User: How does a helical binder grip a site made of exposed strands and a neighbouring helix, where greasy side chains sit among charges and backbone groups that need hydrogen bonds? The target is a PARP-type domain-containing protein from a Candidatus Rokubacteria bacterium, possibly just one domain of it.

Target sequence: MRLACVRSPVATCEATMNQESLRLLIRHKIQDGRLPHDSLTRVWSTASDGETCDACDTILAKDQMLMEGMTLAPGRKPLQLHVRCFQVWDHERRTA

Starting minibinder: QSEAQRRFRELLKEFRRAHRAFVENGYSEGDFERLRRVFERARRVFRRIEREGLADSLREWYEDLEFIFRYARRELEEALQ

The two are predicted to dock like this:
């Protein structure tokens, strides 16, 4: 599953639109403060126990690898993301 | 599951431990080298699984692992500048 952007006026962009929809959702969450713009202070990988991904709002499958990271914000709750969602977030925050 | 698949799953656990140590100890070159060695071992085992035609269930796991390793390397590079 690779990020590829191909502009097309026809429905052949369905897979691209799913990737684009995730990208836009994550960008909006950065803009409204639900995901941080700044780097996380400590990031590691862990095995999911059914957490909800903070980026896409869907449940991580049991034992799926997730990225967990600490924010500087006072909330102190770690962010927990699918590895793929984390990759998109990291890209969007660096290019926005 | 095959012996190679079992070994790959154990290496995922070793990778997570090495990654946590790298982060918790402040992004040292020594901890990164341990992480790199675990990753390289996992890559070799995954390639063996691929040659045996058994990789489909583990491919997403391997792709995630590869991304995490690249991200850790970037964190080391940033810590060293």

Reply: It has to cover nonpolar surface while leaving polar groups either paired or in water. This 81-residue binder meets the site with helices 1 and 3. All structures and binding effects discussed here come from computation, not experiment. Each variant is compared with the parent, meaning the best design up to that point.

User: Binder W61, on helix 3, lies against target D63, Q64 and M65. Is there any binding benefit from W61Y?

Reply: Yes, a predicted benefit, and this variant becomes the parent. Y61 only grazes those residues, and binder I68 loses contact with target M65. A smaller, more polar ring may suit this partly polar edge, though the contacts alone don't explain the gain.

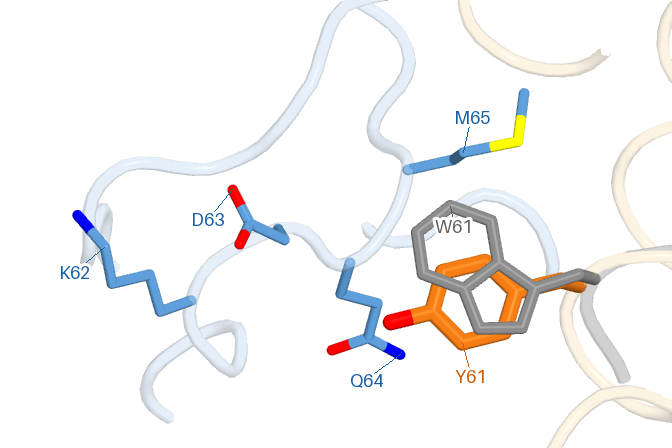
W61Y beside target K62, D63, Q64 and M65, with the old side chain gray, the new one orange and target residues blue. Dashes in these pictures mark polar contacts in a single prediction; only those that persist from model to model count as bonds in the text.

User: Binder V23, on helix 1, rests on target R42 and W44. What does V23L do to the strength of the complex?

Reply: It weakens it greatly in the prediction. Leucine keeps W44 but loses R42. Binder H19 also loses its hydrogen bond to the target's S45 backbone, and binder R20 leaves W44. The longer side chain probably displaces helix 1, and new contacts with target M65 don't compensate.

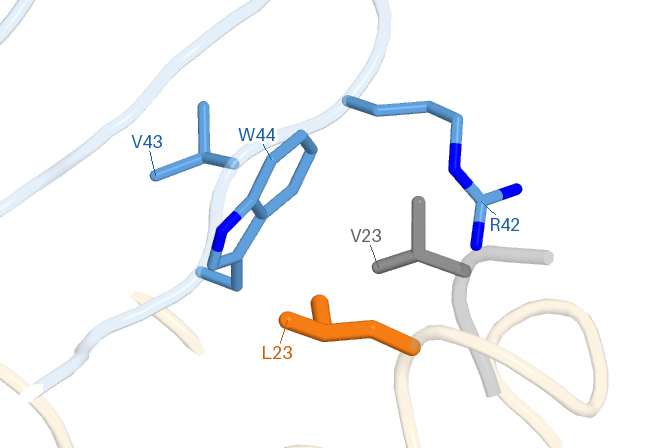
V23L with target R42, V43 and W44.

User: Binder Y71, on helix 3, contacts target V43 and F86. True or false: Y71F would boost affinity.

Reply: False; predicted affinity stays level, and the parent keeps tyrosine. Phenylalanine touches the same two residues, suggesting that the ring does the work and the hydroxyl adds little.

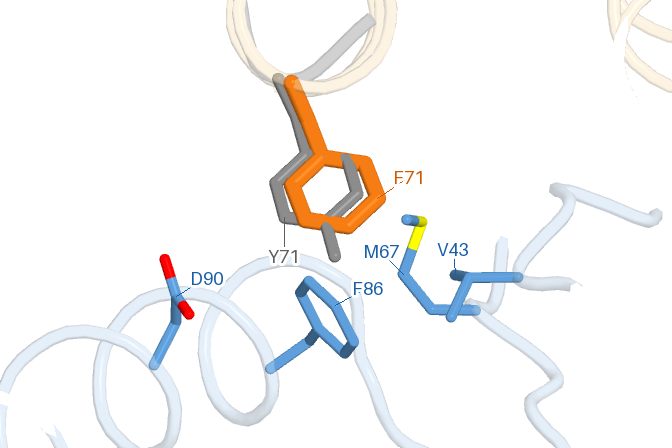
Y71F among target V43, M67, F86 and D90.

User: Does binding gain anything from Y71R, which puts a charged chain in place of that ring on V43 and F86?

Reply: Nothing. It's a major predicted liability. Arginine retains F86 but loses V43, while binder I68 leaves target S45 and V83, and binder R74 loses its salt bridge to target D90. A flexible, charged group seems a poor cover for this nonpolar patch.

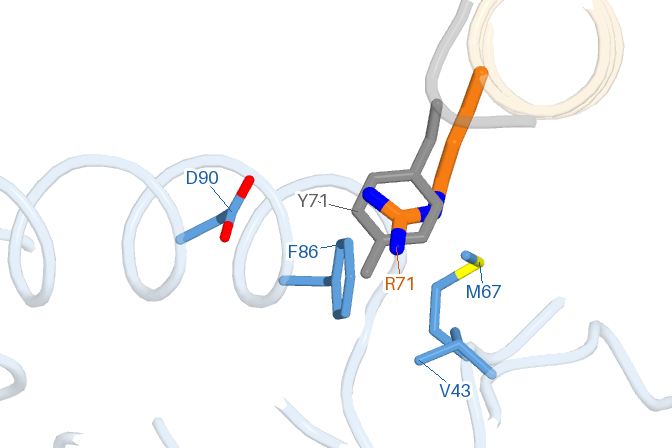
Y71R with target V43, M67, F86 and D90.

User: Binder E24, on helix 1, only brushes target W44. How does E24R affect the strength of the complex?

Reply: The modelled complex is weaker. R24 finds no lasting partner on the target. Reversing the charge near target R42 may be unfavorable, but no specific contact establishes that.

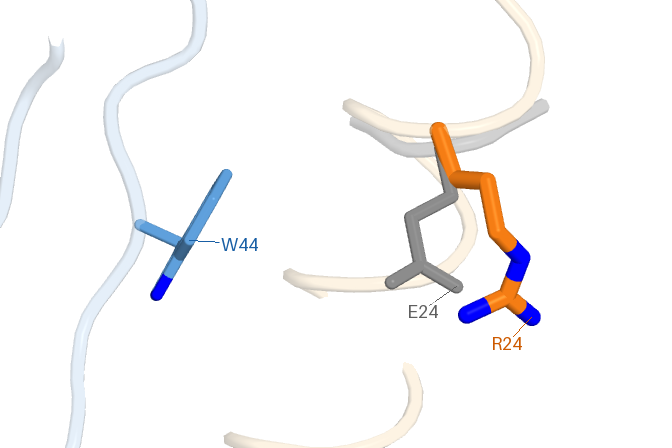
E24R near target W44.

User: Back to the binder valine on target R42 and W44. True or false: V23M would raise affinity.

Reply: False; computed affinity drops sharply. Methionine trades both partners for target V43. Binder H19 loses its bond to the target's S45 backbone, and binder I68 and Y71 lose packing too. As with leucine, extra length appears to unsettle the wider interface.

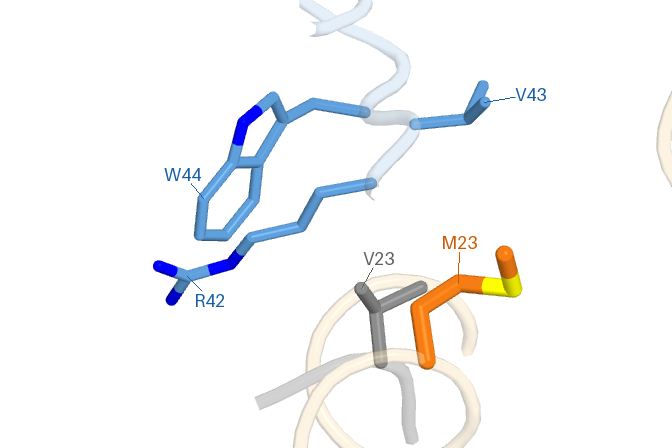
V23M beside target R42, V43 and W44.

User: Binder I68, on helix 3, nestles against target S45, M67 and V83. Any binding benefit from I68Y?

Reply: None. It's predicted to be a severe liability. The binder can't be placed reliably on the target, so there are no new contacts to interpret. A plausible cause is that tyrosine's long, polar-tipped ring doesn't fit where isoleucine sits.

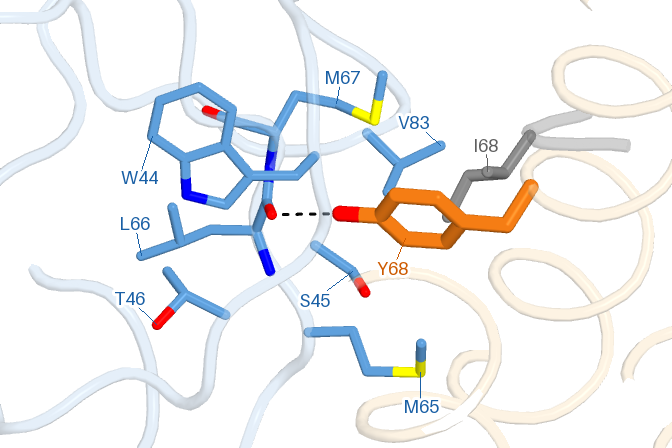
I68Y with target residues including S45, M65, M67 and V83.

User: Binder D64, also on helix 3, leans on target V83. What does D64E do to the complex?

Reply: It weakens it, by the prediction. Glutamate still reaches V83, but binder E60 loses a hydrogen bond to target Q64, and binder I68 leaves target S45. Since the charge is unchanged, the added length is the likely problem.

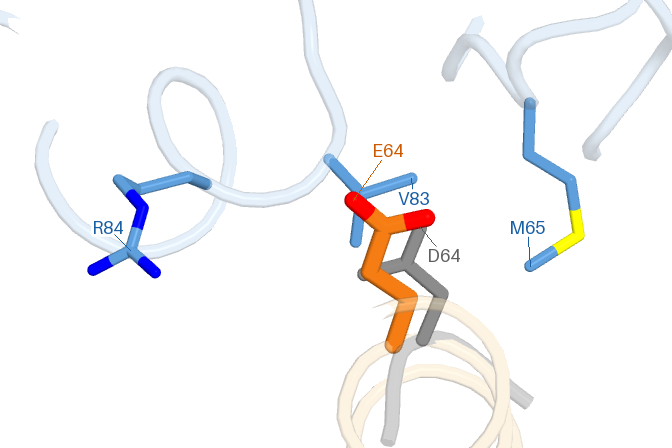
D64E near target M65, V83 and R84.

User: Binder R74, on helix 3, forms a salt bridge with target D90 but sits near the like charges of target R93 and R94. True or false: R74W would improve affinity.

Reply: False; expected affinity goes down. Tryptophan gives up the salt bridge and merely skims R94. Losing the ion pair apparently costs more than any relief from repulsion returns.

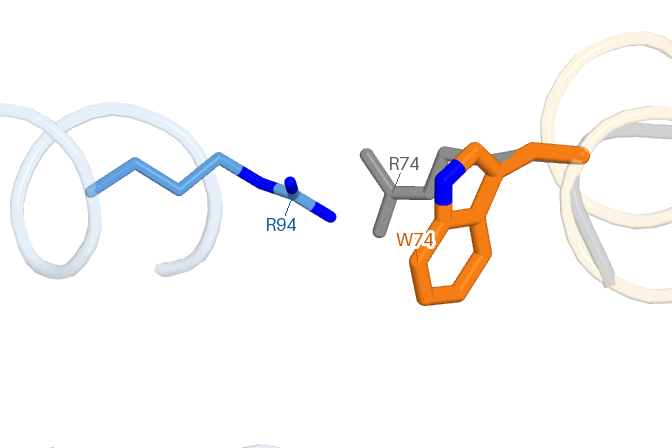
R74W near target R94, with the old binder laid onto the new pose.

User: Would binding benefit from Y71I, replacing the binder's ring on target V43 and F86 with a branched hydrocarbon?

Reply: No, it's a large liability in the model. Isoleucine holds F86 but loses V43, just as arginine does. Being nonpolar is evidently not enough, and an aromatic ring probably supplies the reach to span both residues.

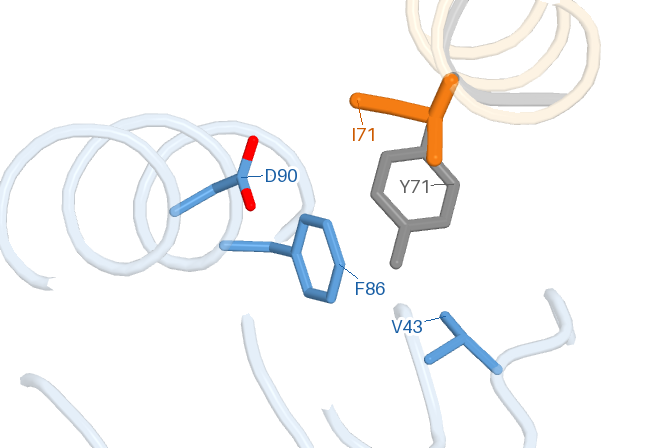
Y71I with target V43, F86 and D90.

User: Binder Y62, on helix 3, has no consistent contact with the target. What does Y62R do to binding strength?

Reply: It strengthens predicted binding, so the mutation joins W61Y in the parent. R62 has no regular target partner either, which leaves the gain unexplained by contacts. An indirect effect on the helix or on overall charge is possible.

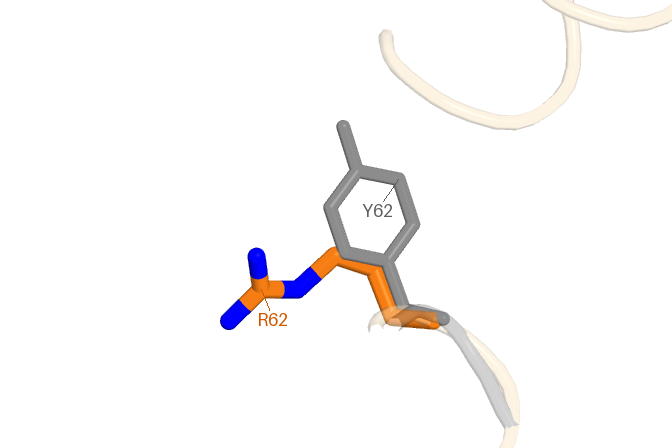
Y62R on the binder, with no target residue close enough to be drawn.

User: In this parent, R16 on helix 1 lies against target S45 and T46. True or false: R16A would boost affinity.

Reply: True, predicted affinity goes up, and R16A is carried forward. Alanine keeps only T46. Binder R9 now makes a salt bridge with target D63 and a hydrogen bond to the target's K62 backbone, although binder E24 and Y61 shed some contacts. Removing a bulky side chain may let helix 1 settle better against the strand.

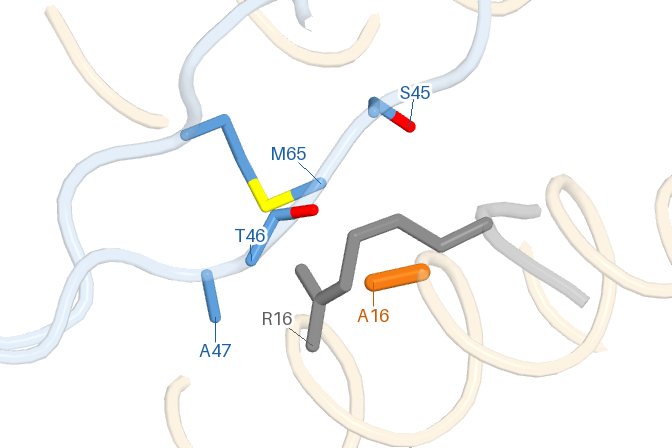
R16A beside target S45, T46, A47 and M65.

User: Binder V23 still sits on target R42 and W44. Any binding benefit from V23F?

Reply: None. It's a computed liability. Phenylalanine keeps both partners, but binder R20 loses its packing with W44, as does binder R9 with target D63. The ring seems to be accommodated at the expense of other contacts along helix 1.

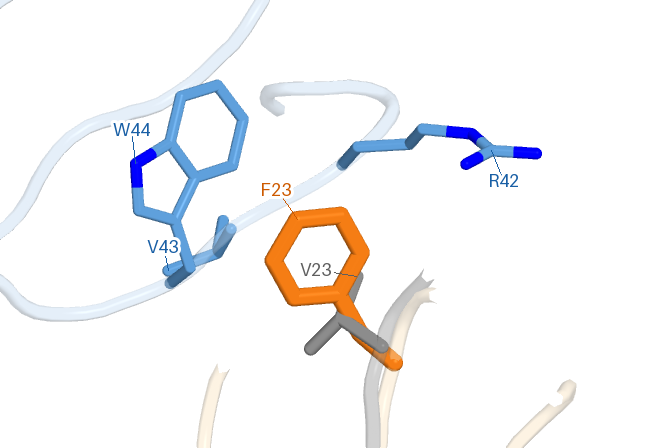
V23F with target R42, V43 and W44.

User: Binder E75, on helix 3, makes glancing contact with target V43. What does E75D do to the strength of the complex?

Reply: Nothing notable is predicted, and the parent stands. Aspartate grazes V43 in much the same way, so side-chain length probably matters little at this rim.

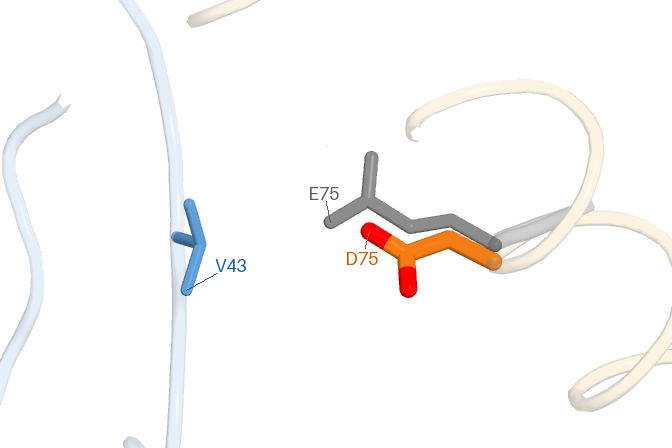
E75D near target V43.

User: True or false: V23W, at the binder position resting on target R42 and W44, would increase affinity.

Reply: False; modelled affinity falls steeply. Tryptophan touches W44 but loses R42, and binder R20 again leaves W44. Leucine, methionine, phenylalanine and tryptophan are all larger than valine, which points to limited room. Shape likely counts too, since the penalty doesn't simply follow size.

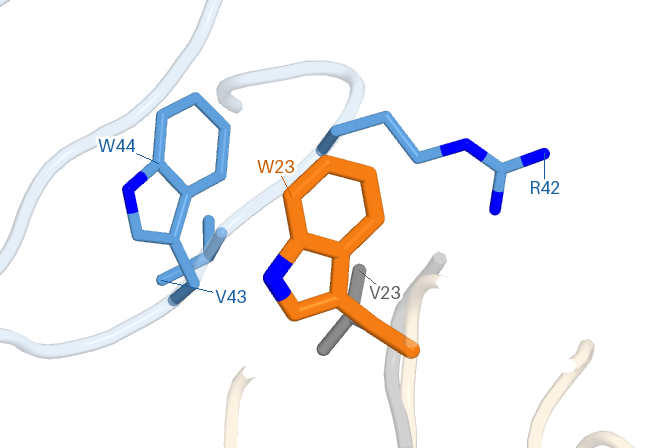
V23W against target R42, V43 and W44.

User: Binder R9, on helix 1, pairs with target D63 and hydrogen-bonds to the target's K62 backbone. Does R9K bring any binding benefit?

Reply: No benefit and no harm in the prediction, so arginine stays. Lysine still lies against D63 but makes neither the salt bridge nor the hydrogen bond. Those links therefore seem to add little, perhaps because water competes for them, and they may not be why R16A helps.

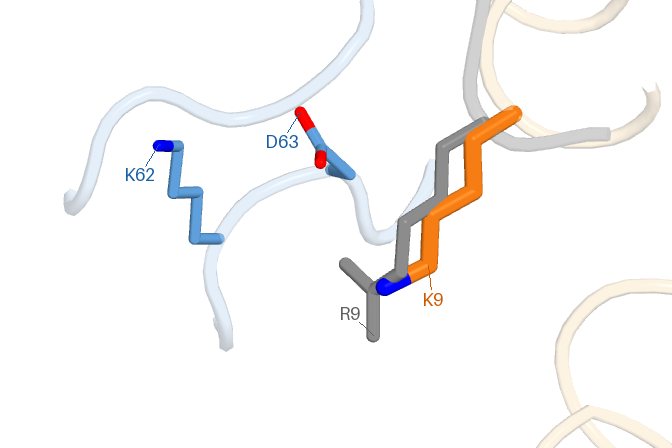
R9K beside target K62 and D63.

User: What does E75V do to binding strength, at the binder glutamate that just reaches target V43?

Reply: Nothing notable, as computed, and it isn't kept. Valine makes no persistent target contact. Together with E75D, this suggests that the interface depends on neither the length nor the charge of this side chain.

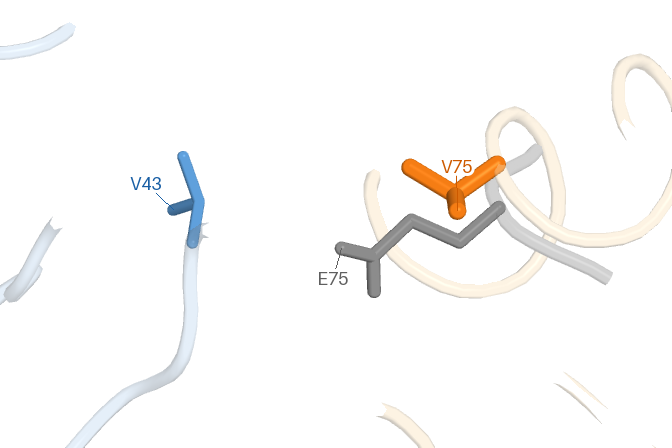
E75V with target V43.

User: Binder E24 now lightly touches target R42. True or false: E24Q would boost affinity.

Reply: False; predicted affinity holds steady, and the parent is unchanged. Glutamine also skims R42, though binder V23 loses contact with target W44. The negative charge looks dispensable, so the penalty for E24R may come from arginine's positive charge or bulk.

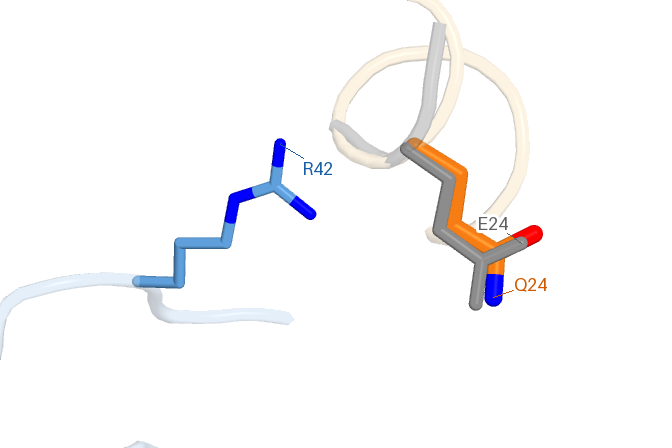
E24Q near target R42.

User: Which design comes out best overall?

Reply: The one carrying W61Y, Y62R and R16A. It is predicted to bind far better than the starting design, and its interface is modelled with confidence.

Final sequence: QSEAQRRFRELLKEFARAHRAFVENGYSEGDFERLRRVFERARRVFRRIEREGLADSLREYREDLEFIFRYARRELEEALQ

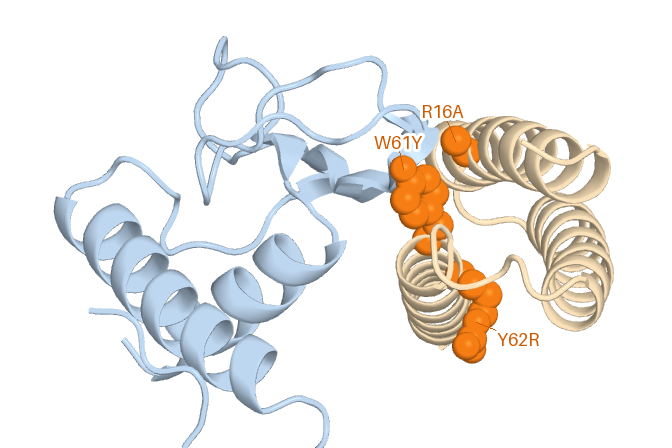
The whole final complex, with the target pale blue, the binder pale orange and the side chains that differ from the start as orange spheres.

User: What does this target want from a binder?

Reply: The predictions favor a closely fitted nonpolar core on helix 3. Binder F67 covers target V83, F86 and Q87, binder I68 meets S45, M65, M67 and V83, and binder Y71 spans V43, M67 and F86. Position 71 does best with an aromatic ring, either tyrosine or phenylalanine. Nearby, aspartate is preferred to glutamate at 64 and tyrosine to tryptophan at 61. Arginine is favored over tyrosine at 62 and over tryptophan at 74, though neither is a main contact in the final complex.

On helix 1, they favor small side chains facing the strand: alanine at 16 against target T46, and valine at 23 against R42 and W44. Between them, binder H19 hydrogen-bonds to target S45 and joins binder R20 against W44, although no variant tests H19, R20 or F67 directly. Binder positions 9 and 75 tolerate the mutations tried, and 24 accepts glutamine.

The changes to avoid, by these predictions, are anything larger than valine at 23, a bulky ring at 68, a nonaromatic residue at 71 and arginine at 24.